# Mutating a nanobody against a glutaredoxin domain

Target, a glutaredoxin domain-containing protein: MASAFVKDTIKANKVVVFSKTYCPYCVKAKRALQQLTTNFHVVELDQRGDGDAIQDALLDLTGARSVPRVFVAGKFIGGGDDTAAKAASGELKTLLADVGAL

Starting nanobody: QVQLVESGGGLVQAGGSLRLSCAASGATSGLAAMTWFRQAPGKEREFVAAVILDDGDTTYLPSVKGRFTISRDNAKNTVYLQMSSLKPEDTAVYYCGGFVRSPTSPGDYHIYWGQGTQVTVSS

Folding the sequences together gives this model.
Amino acid sequence: MASAFVKDTIKANKVVVFSKTYCPYCVKAKRALQQLTTNFHVVELDQRGDGDAIQDALLDLTGARSVPRVFVAGKFIGGGDDTAAKAASGELKTLLADVGAL
Amino acid sequence: QVQLVESGGGLVQAGGSLRLSCAASGATSGLAAMTWFRQAPGKEREFVAAVILDDGDTTYLPSVKGRFTISRDNAKNTVYLQMSSLKPEDTAVYYCGGFVRSPTSPGDYHIYWGQGTQVTVSS
């Protein structure tokens, strides 16, 4: 159930952030994306009953349960620090442009 | 268990300043980040500022950037929120949050909240 949800979500949306509303690393990632696009899908795990199961599925896909987990075109691009670094370098803008998410 | 104690709230005139403190105590060895949130009556809790303790990186709510500064005392597991140029819209209960790495679930964090400190800005 949770594994299928994660896979379906990252397939259906060009940009996905798995997040918790109170997590500063998640706020950092969302701020970095907001500077480049308004078209990113957020799943707030702390506002769902299945949040722990989703984190287990993200562990299998990305190697960690930590949030945020950021995906572009179905590919994991990193957590909060990685996303912010890619934004600062211009790499995030290039990734978003390549998939038509700008 | 981590305990968070906020202090420094109060009543201040618009344009004034306050400095909030949040002291973390207890099992703080895994403390990774500290945050400030605020909640005004009838509104949802709003992120204000955070510092990631590993690298000192800070993030601010856009409407407070330039007016509020989060800082830390490395020796005391204490963060501060220096608030200046205060406006009536800054009136809220301010909560400190602490993110502690889980020793048994790699990649997970436990969030601990303080009980809050009231900030009231009068016109």
């Amino acid at each position: 159930m949770a594994s299928a949800f994660v896979k379906d979500t990252i397939k259906a949306n060009k940009v996905v952030v798995f997040s918790k509303t109170y997590c500063p690393y998640c706020v950092k990632a969302k701020r970095a994306l907001q500077q480049l696009t308004t078209n990113f899908h957020v799943v707030e795990l702390d506002q769902r009953g299945d949040g722990d199961a989703i984190q287990d599925a993200l562990l299998d896909l990305t190697g960690a349960r930590s949030v945020p987990r950021v995906f572009v075109a179905g590919k994991f691009i990193g957590g909060g620090d990685d996303t912010a670094a890619k934004a600062a370098s211009g790499e995030l803008k290039t990734l978003l442009a390549d998939v038509g998410a700008l | 268990q981590v305990q968070l104690v906020e202090s420094g709230g109060g009543l201040v005139q618009a344009g004034g300043s306050l400095r909030l403190s949040c002291a973390a105590s207890g099992a703080t060895s895994g403390l990774a980040a500290m945050t400030w949130f605020r909640q005004a009556p009838g509104k949802e809790r709003e992120f204000v500022a955070a510092v990631i303790l590993d690298d000192g990186d800070t993030t601010y709510l856009p409407s407070v950037k330039g007016r509020f500064t989060i800082s830390r005392d490395n020796a005391k597991n204490t963060v501060y929120l220096q608030m200046s140029s205060l406006k009536p819209e800054d009136t809220a209960v301010y909560y400190c949050g602490g993110f502690v790495r889980s020793p048994t679930s790699p990649g997970d964090y436990h969030i601990y909240w303080g009980q809050g400190t009231q900030v009231t800005v009068s016109s």

The site centered on the target's Tyr22, Cys23, Pro24 and Tyr25, where a loop runs into a helix. Val27, Lys28 and Arg31 lay farther along that helix, and a neighboring loop carried Arg65 and Ser66. The nanobody, numbered sequentially along its chain, met this surface with all three CDRs and several framework residues.

All complexes described here were modeled, so the binding outcomes are predictions and not measurements. Each mutant was compared with the parent, the best design up to that point.

## 1. A50R/P106D

Predicted affinity was lower for A50R/P106D. In the parent, Ala50 of CDR2 packed against target Pro24, while Pro106 of CDR3 only grazed target Arg65. The mutant could not be placed reliably on the target. A long, charged arginine may not fit where a methyl group had met a proline ring, although P106D could also have contributed.

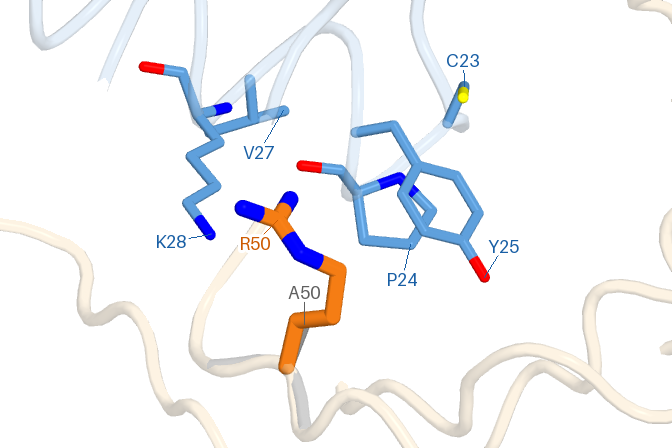
A50R laid onto the parent's pose near target Pro24, Tyr25 and Val27, with the old side chain gray, the new one orange and target residues blue. In every panel, a dashed line is a polar contact in that particular model; a bond that most other predictions lack is treated as absent in the text.

## 2. I52V/D108N

With I52V/D108N, computed binding went down. Ile52 of CDR2 had rested on target Tyr25, and Asp108 of CDR3 had formed a salt bridge with target Arg65. Valine is one carbon smaller than isoleucine, and asparagine keeps the shape of aspartate without its charge. No dependable complex emerged, and either loss might have been responsible.

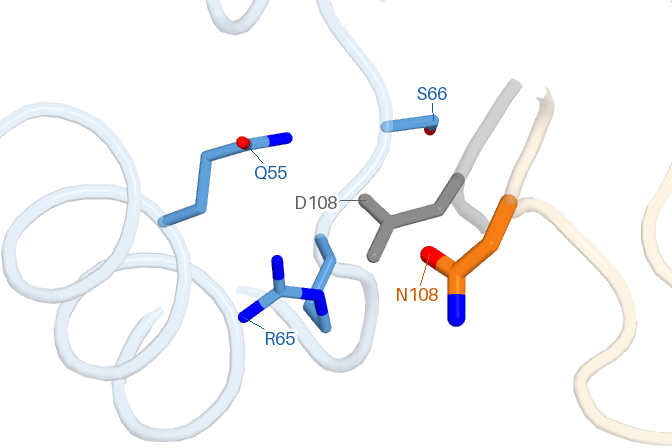
D108N superimposed on the parent's pose, with target Gln55, Arg65 and Ser66.

## 3. D108Y

D108Y alone reduced predicted binding. A tyrosine ring can lie against an arginine, but it cannot supply the negative charge that Asp108 had offered target Arg65. The mutant's position was uncertain, so the lost salt bridge was a likely explanation, with the added bulk a possible further cost.

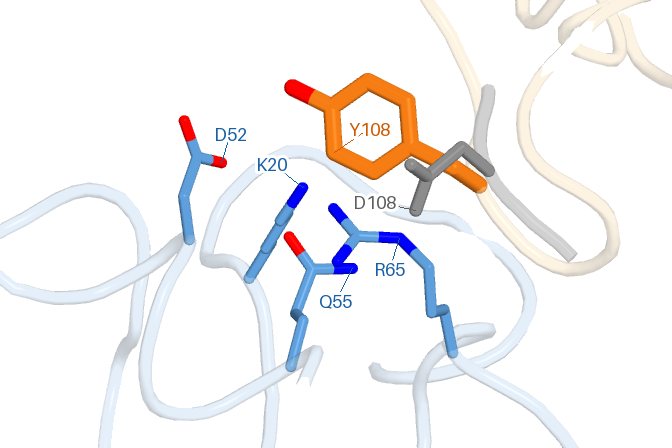
D108Y overlaid on the parent's pose among target Lys20, Asp52, Gln55 and Arg65.

## 4. T59Y

Predicted binding was essentially unchanged by T59Y. Thr59 of CDR2 had only brushed target Val27, Lys28 and Arg31, whereas the larger tyrosine packed against all three. The extra contact brought no clear gain, perhaps because flexible, charged side chains make a poor seat for a ring. Thr59 was retained.

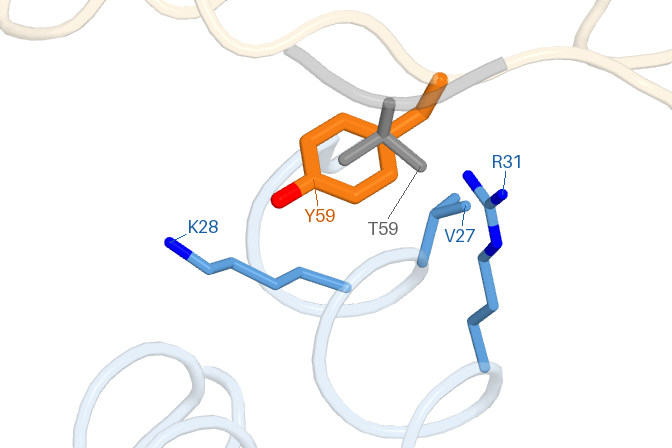
T59Y beside target Val27, Lys28 and Arg31.

## 5. A32F/I52N

Predicted affinity fell with A32F/I52N. Both positions had faced target Tyr25: Ala32 of CDR1 made a backbone hydrogen bond to it, and Ile52 packed against it. The mutations added a bulky ring at one position and replaced a hydrocarbon chain with a polar amide at the other. Crowding or lost nonpolar contact could explain why the mutant found no convincing pose.

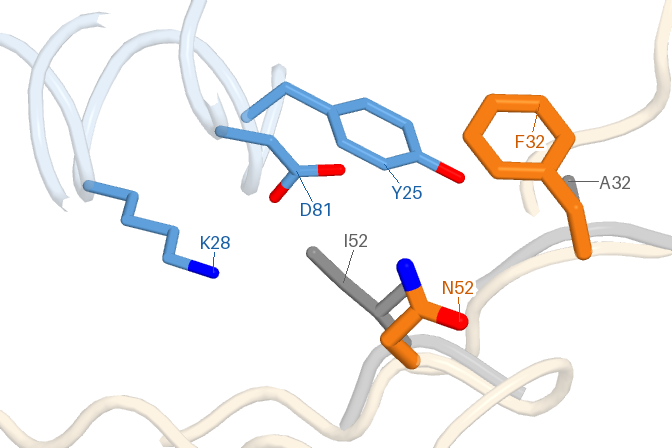
A32F/I52N laid onto the parent's pose, with target Tyr25, Lys28 and Asp81.

## 6. F99Y

F99Y raised predicted affinity. Phe99 of CDR3 had packed against target Tyr22, Cys23 and Pro24. Tyrosine kept these contacts and also reached target Tyr25, while binder Ala33 lost its packing on that residue. The added hydroxyl probably let the side chain cover more of this central segment, though no hydrogen bond was identified for it. This mutant became the parent.

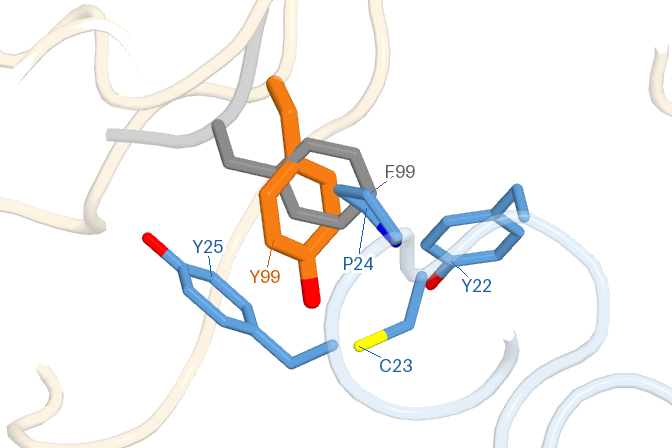
F99Y against target Tyr22, Cys23, Pro24 and Tyr25.

## 7. S105P/I111Q

Computed binding went up with S105P/I111Q, both in CDR3. Ser105 had made only glancing contact with target Arg65, but proline packed against it. Gln111 lay on target Tyr22, as isoleucine had, and binder Tyr109 packed on target Tyr25, a contact seen in the starting design but not in the parent.

Proline may have stiffened the loop in a useful shape, and glutamine may have suited a partly exposed position. Their contributions could not be separated, and both were carried forward.

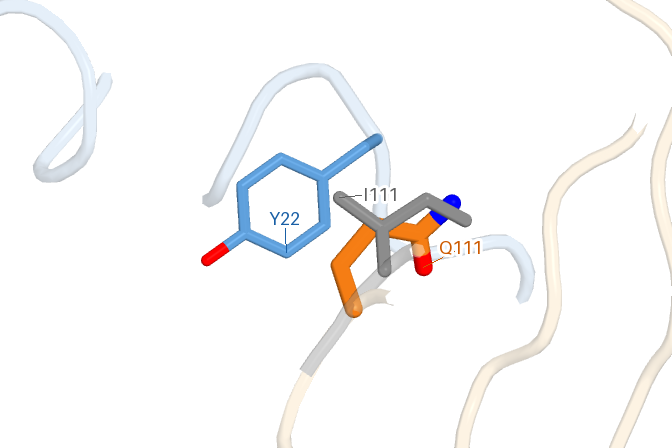
I111Q next to target Tyr22.

## 8. D108Q/Q111L

Predicted affinity was much lower for D108Q/Q111L, which gave no trustworthy complex. Glutamine removed the charge that paired binder Asp108 with target Arg65, and leucine replaced the amide of Gln111 on target Tyr22. Since the similarly nonpolar isoleucine had packed there earlier, the lost charge was the stronger suspect, but Q111L was not tested alone.

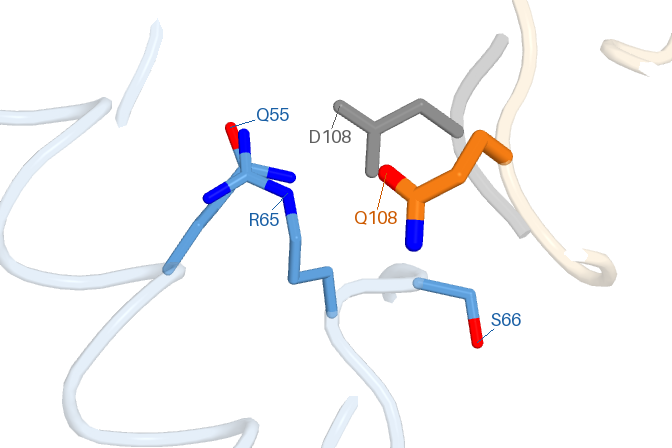
D108Q superimposed on the parent's pose, with target Gln55, Arg65 and Ser66.

## 9. Y99F/P105G

Y99F/P105G greatly reduced predicted binding. Binder Tyr99 had spanned target Tyr22 through Tyr25, and Pro105 had leaned on target Arg65. The mutant lacked both the hydroxyl and the proline ring, and its placement was unreliable. Glycine would be expected to loosen CDR3, but this pair did not show which change mattered more.

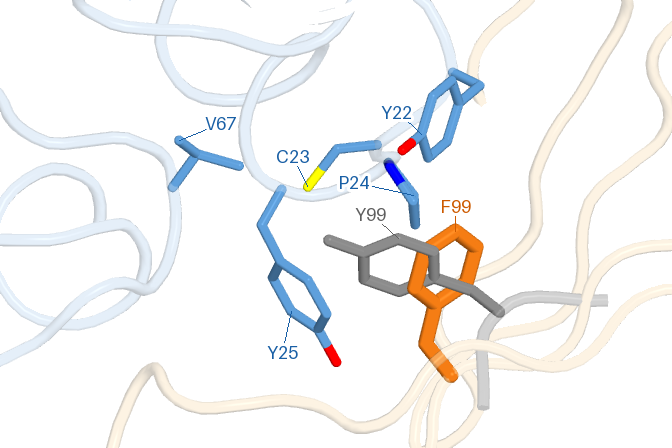
Y99F with target Tyr22 through Tyr25 and Val67.

## 10. A32G/G107N

Predicted affinity fell for A32G/G107N. In the parent, Ala32 of CDR1 now only skimmed target Tyr25, whereas Gly32 formed a backbone hydrogen bond to it. Position 107 of CDR3 made marginal contact with target Ser66 as either glycine or asparagine. These contacts did not explain the decline. Adding or removing a glycine changes the shapes a loop can adopt, which may have played a part.

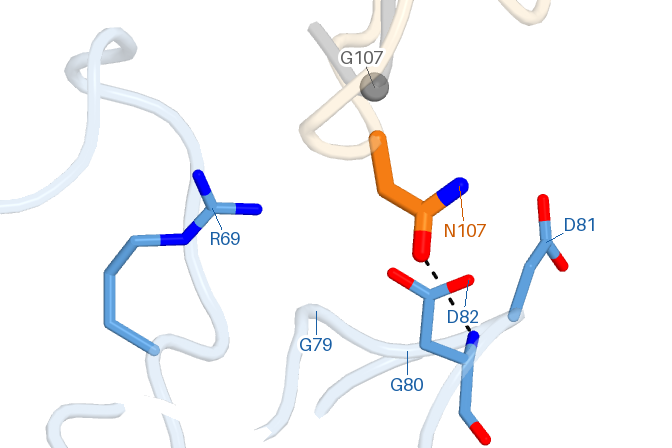
G107N, with the parent laid onto the mutant's pose, near target Arg69, Gly79, Gly80, Asp81 and Asp82.

## 11. Y99S

Computed binding went down sharply with Y99S. Serine has a hydroxyl but is far too short to stand in for the ring that had covered target Tyr22, Cys23, Pro24 and Tyr25. The model could not settle on a pose, consistent with the loss of a central packing residue.

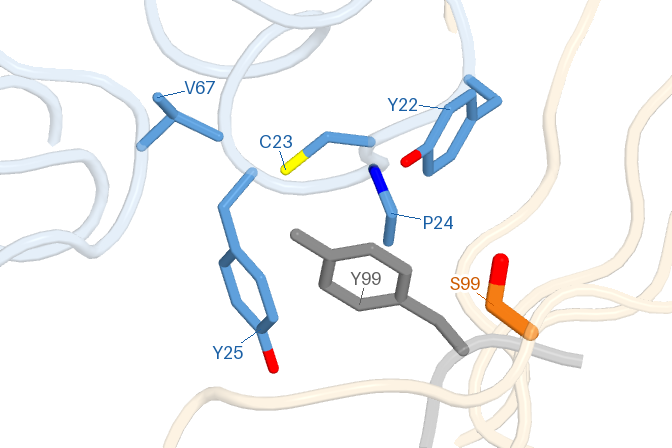
Y99S facing target Tyr22 through Tyr25 and Val67.

## 12. A33L/I52K

Predicted affinity dropped steeply with A33L/I52K. In the parent, Ala33 of CDR1 touched target Pro24, and Ile52 packed on both Pro24 and Tyr25. Leucine needed more room, and lysine brought a positive charge to a largely nonpolar patch. Either could have disrupted the fit, and no reliable complex was obtained.

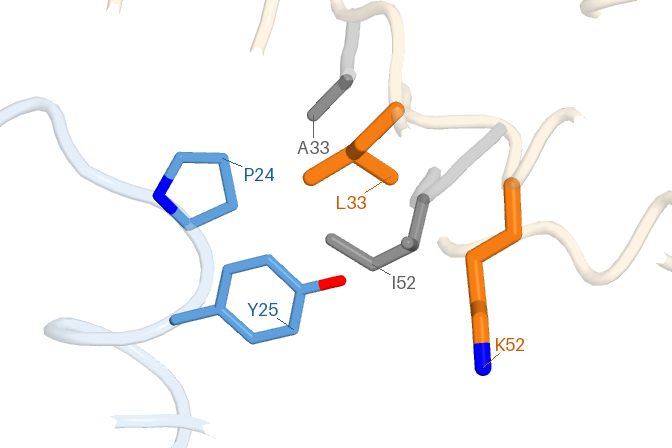
A33L/I52K beside target Pro24 and Tyr25.

## 13. D108S

D108S made predicted affinity much lower and left the pose uncertain. Small, neutral serine could not reproduce the salt bridge from binder Asp108 to target Arg65. Because both a small and a large neutral replacement had now lowered predicted binding on their own, charge seemed a better explanation than size.

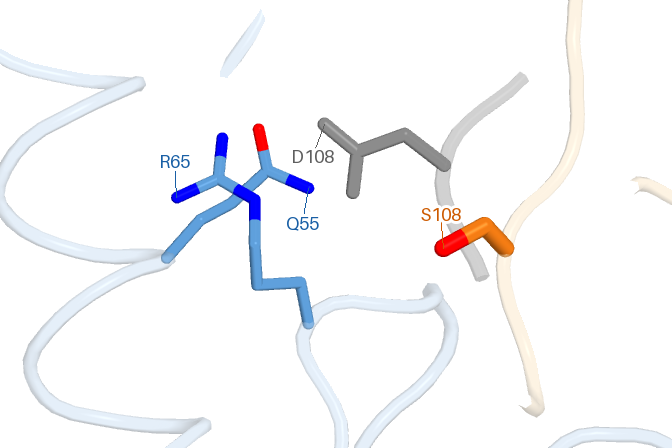
D108S near target Gln55 and Arg65.

## 14. Y99F

Predicted binding was greatly reduced by Y99F alone. Removing the hydroxyl from the binder ring that covered target Tyr22 through Tyr25 left no well-supported pose, so this mutation could have accounted for the result of mutant 9 without P105G. Phenylalanine had been tolerated in the starting design, which suggested that the preference for tyrosine had strengthened as the rest of CDR3 changed.

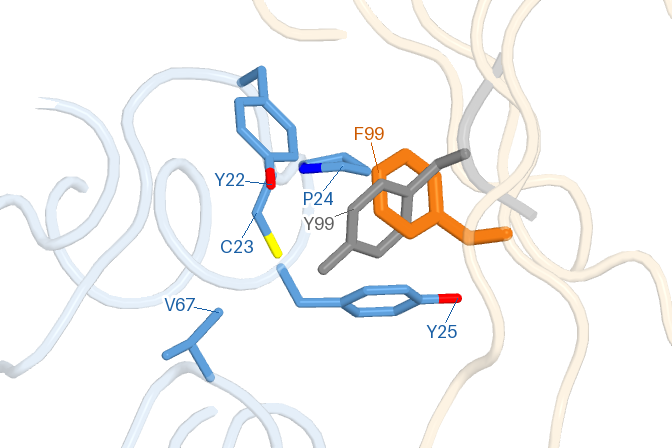
Y99F shown with target Tyr22, Cys23, Pro24, Tyr25 and Val67.

## 15. P106R/Y109D

Predicted affinity rose markedly with P106R/Y109D, both in CDR3. Pro106 had made no persistent contact, whereas arginine packed against target Leu59. Tyr109 had rested on target Tyr25, but aspartate left that ring and lightly touched target Ser66 and Val67.

Other binder residues changed their contacts too. Arg101 packed on target Tyr25 and formed a salt bridge with target Asp81, Pro105 gained contact with target Ala64, and Ile52 lost its packing on target Pro24. Removing the ring at position 109 may have made room for Arg101, which could offer both packing and charge pairing. Neither mutation was isolated, and the pair became the parent.

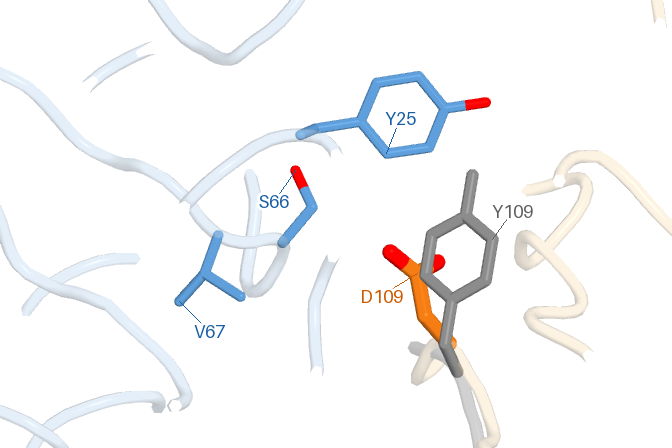
Y109D with target Tyr25, Ser66 and Val67.

## 16. P105D/D108Y

Computed binding went down with P105D/D108Y. Like proline, binder Asp105 packed on target Ala64 and made a backbone hydrogen bond with target Arg65. Tyr108 removed an unfavorable approach of like charges between binder Asp108 and target Asp52, but it traded the salt bridge to Arg65 for packing alone.

Elsewhere, binder Asp109 gained a salt bridge with target Lys20 and Ile52 regained contact with target Pro24, while the bridge from Arg101 to target Asp81 disappeared. The gains apparently did not offset the two lost bridges, though losing the proline may also have mattered. The parent was kept.

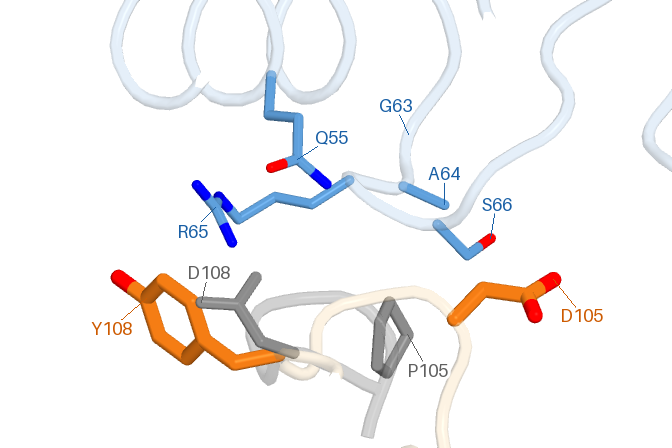
P105D/D108Y beside target Gln55, Gly63, Ala64, Arg65 and Ser66.

## The final design

The best design was mutant 15, which carried F99Y/S105P/P106R/Y109D/I111Q, all in CDR3. Its predicted affinity was much higher than that of the starting nanobody, and its interface was modeled with confidence.

Final sequence: QVQLVESGGGLVQAGGSLRLSCAASGATSGLAAMTWFRQAPGKEREFVAAVILDDGDTTYLPSVKGRFTISRDNAKNTVYLQMSSLKPEDTAVYYCGGYVRSPTPRGDDHQYWGQGTQVTVSS

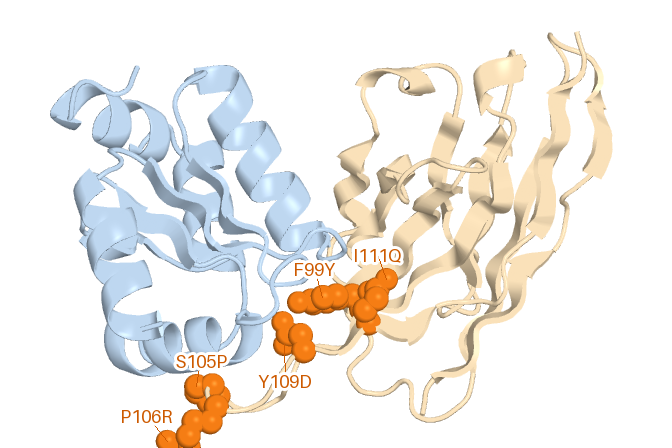
The whole final complex, with the target pale blue, the binder pale orange and side chains that differ from the start as orange spheres.

## What the predictions favored

The predictions favored close packing over target Tyr22 through Tyr25. Binder position 99 called for tyrosine, with both its ring and its hydroxyl. Around it, Phe37, Gln111 and Trp113 met target Tyr22, the small Ala33 and Thr35 met target Pro24, and Ala32 and Ile52 met target Tyr25.

Complementary charges bordered this core. Binder Asp108 paired with target Arg65, and aspartate was preferred there despite the nearby target Asp52. Binder Arg101 paired with target Asp81 and Asp57 with target Lys28, although neither was mutated. Within CDR3, Pro105 with Gln111 and Arg106 with Asp109 were favored as pairs.

The clearest changes to avoid were neutralizing Asp108 and trimming Tyr99. Enlarging Ala32, Ala33 or Ala50 and replacing Ile52 also accompanied lower predicted affinity, though always alongside another mutation. A larger side chain at position 59 added contact with the target helix but no clear predicted benefit.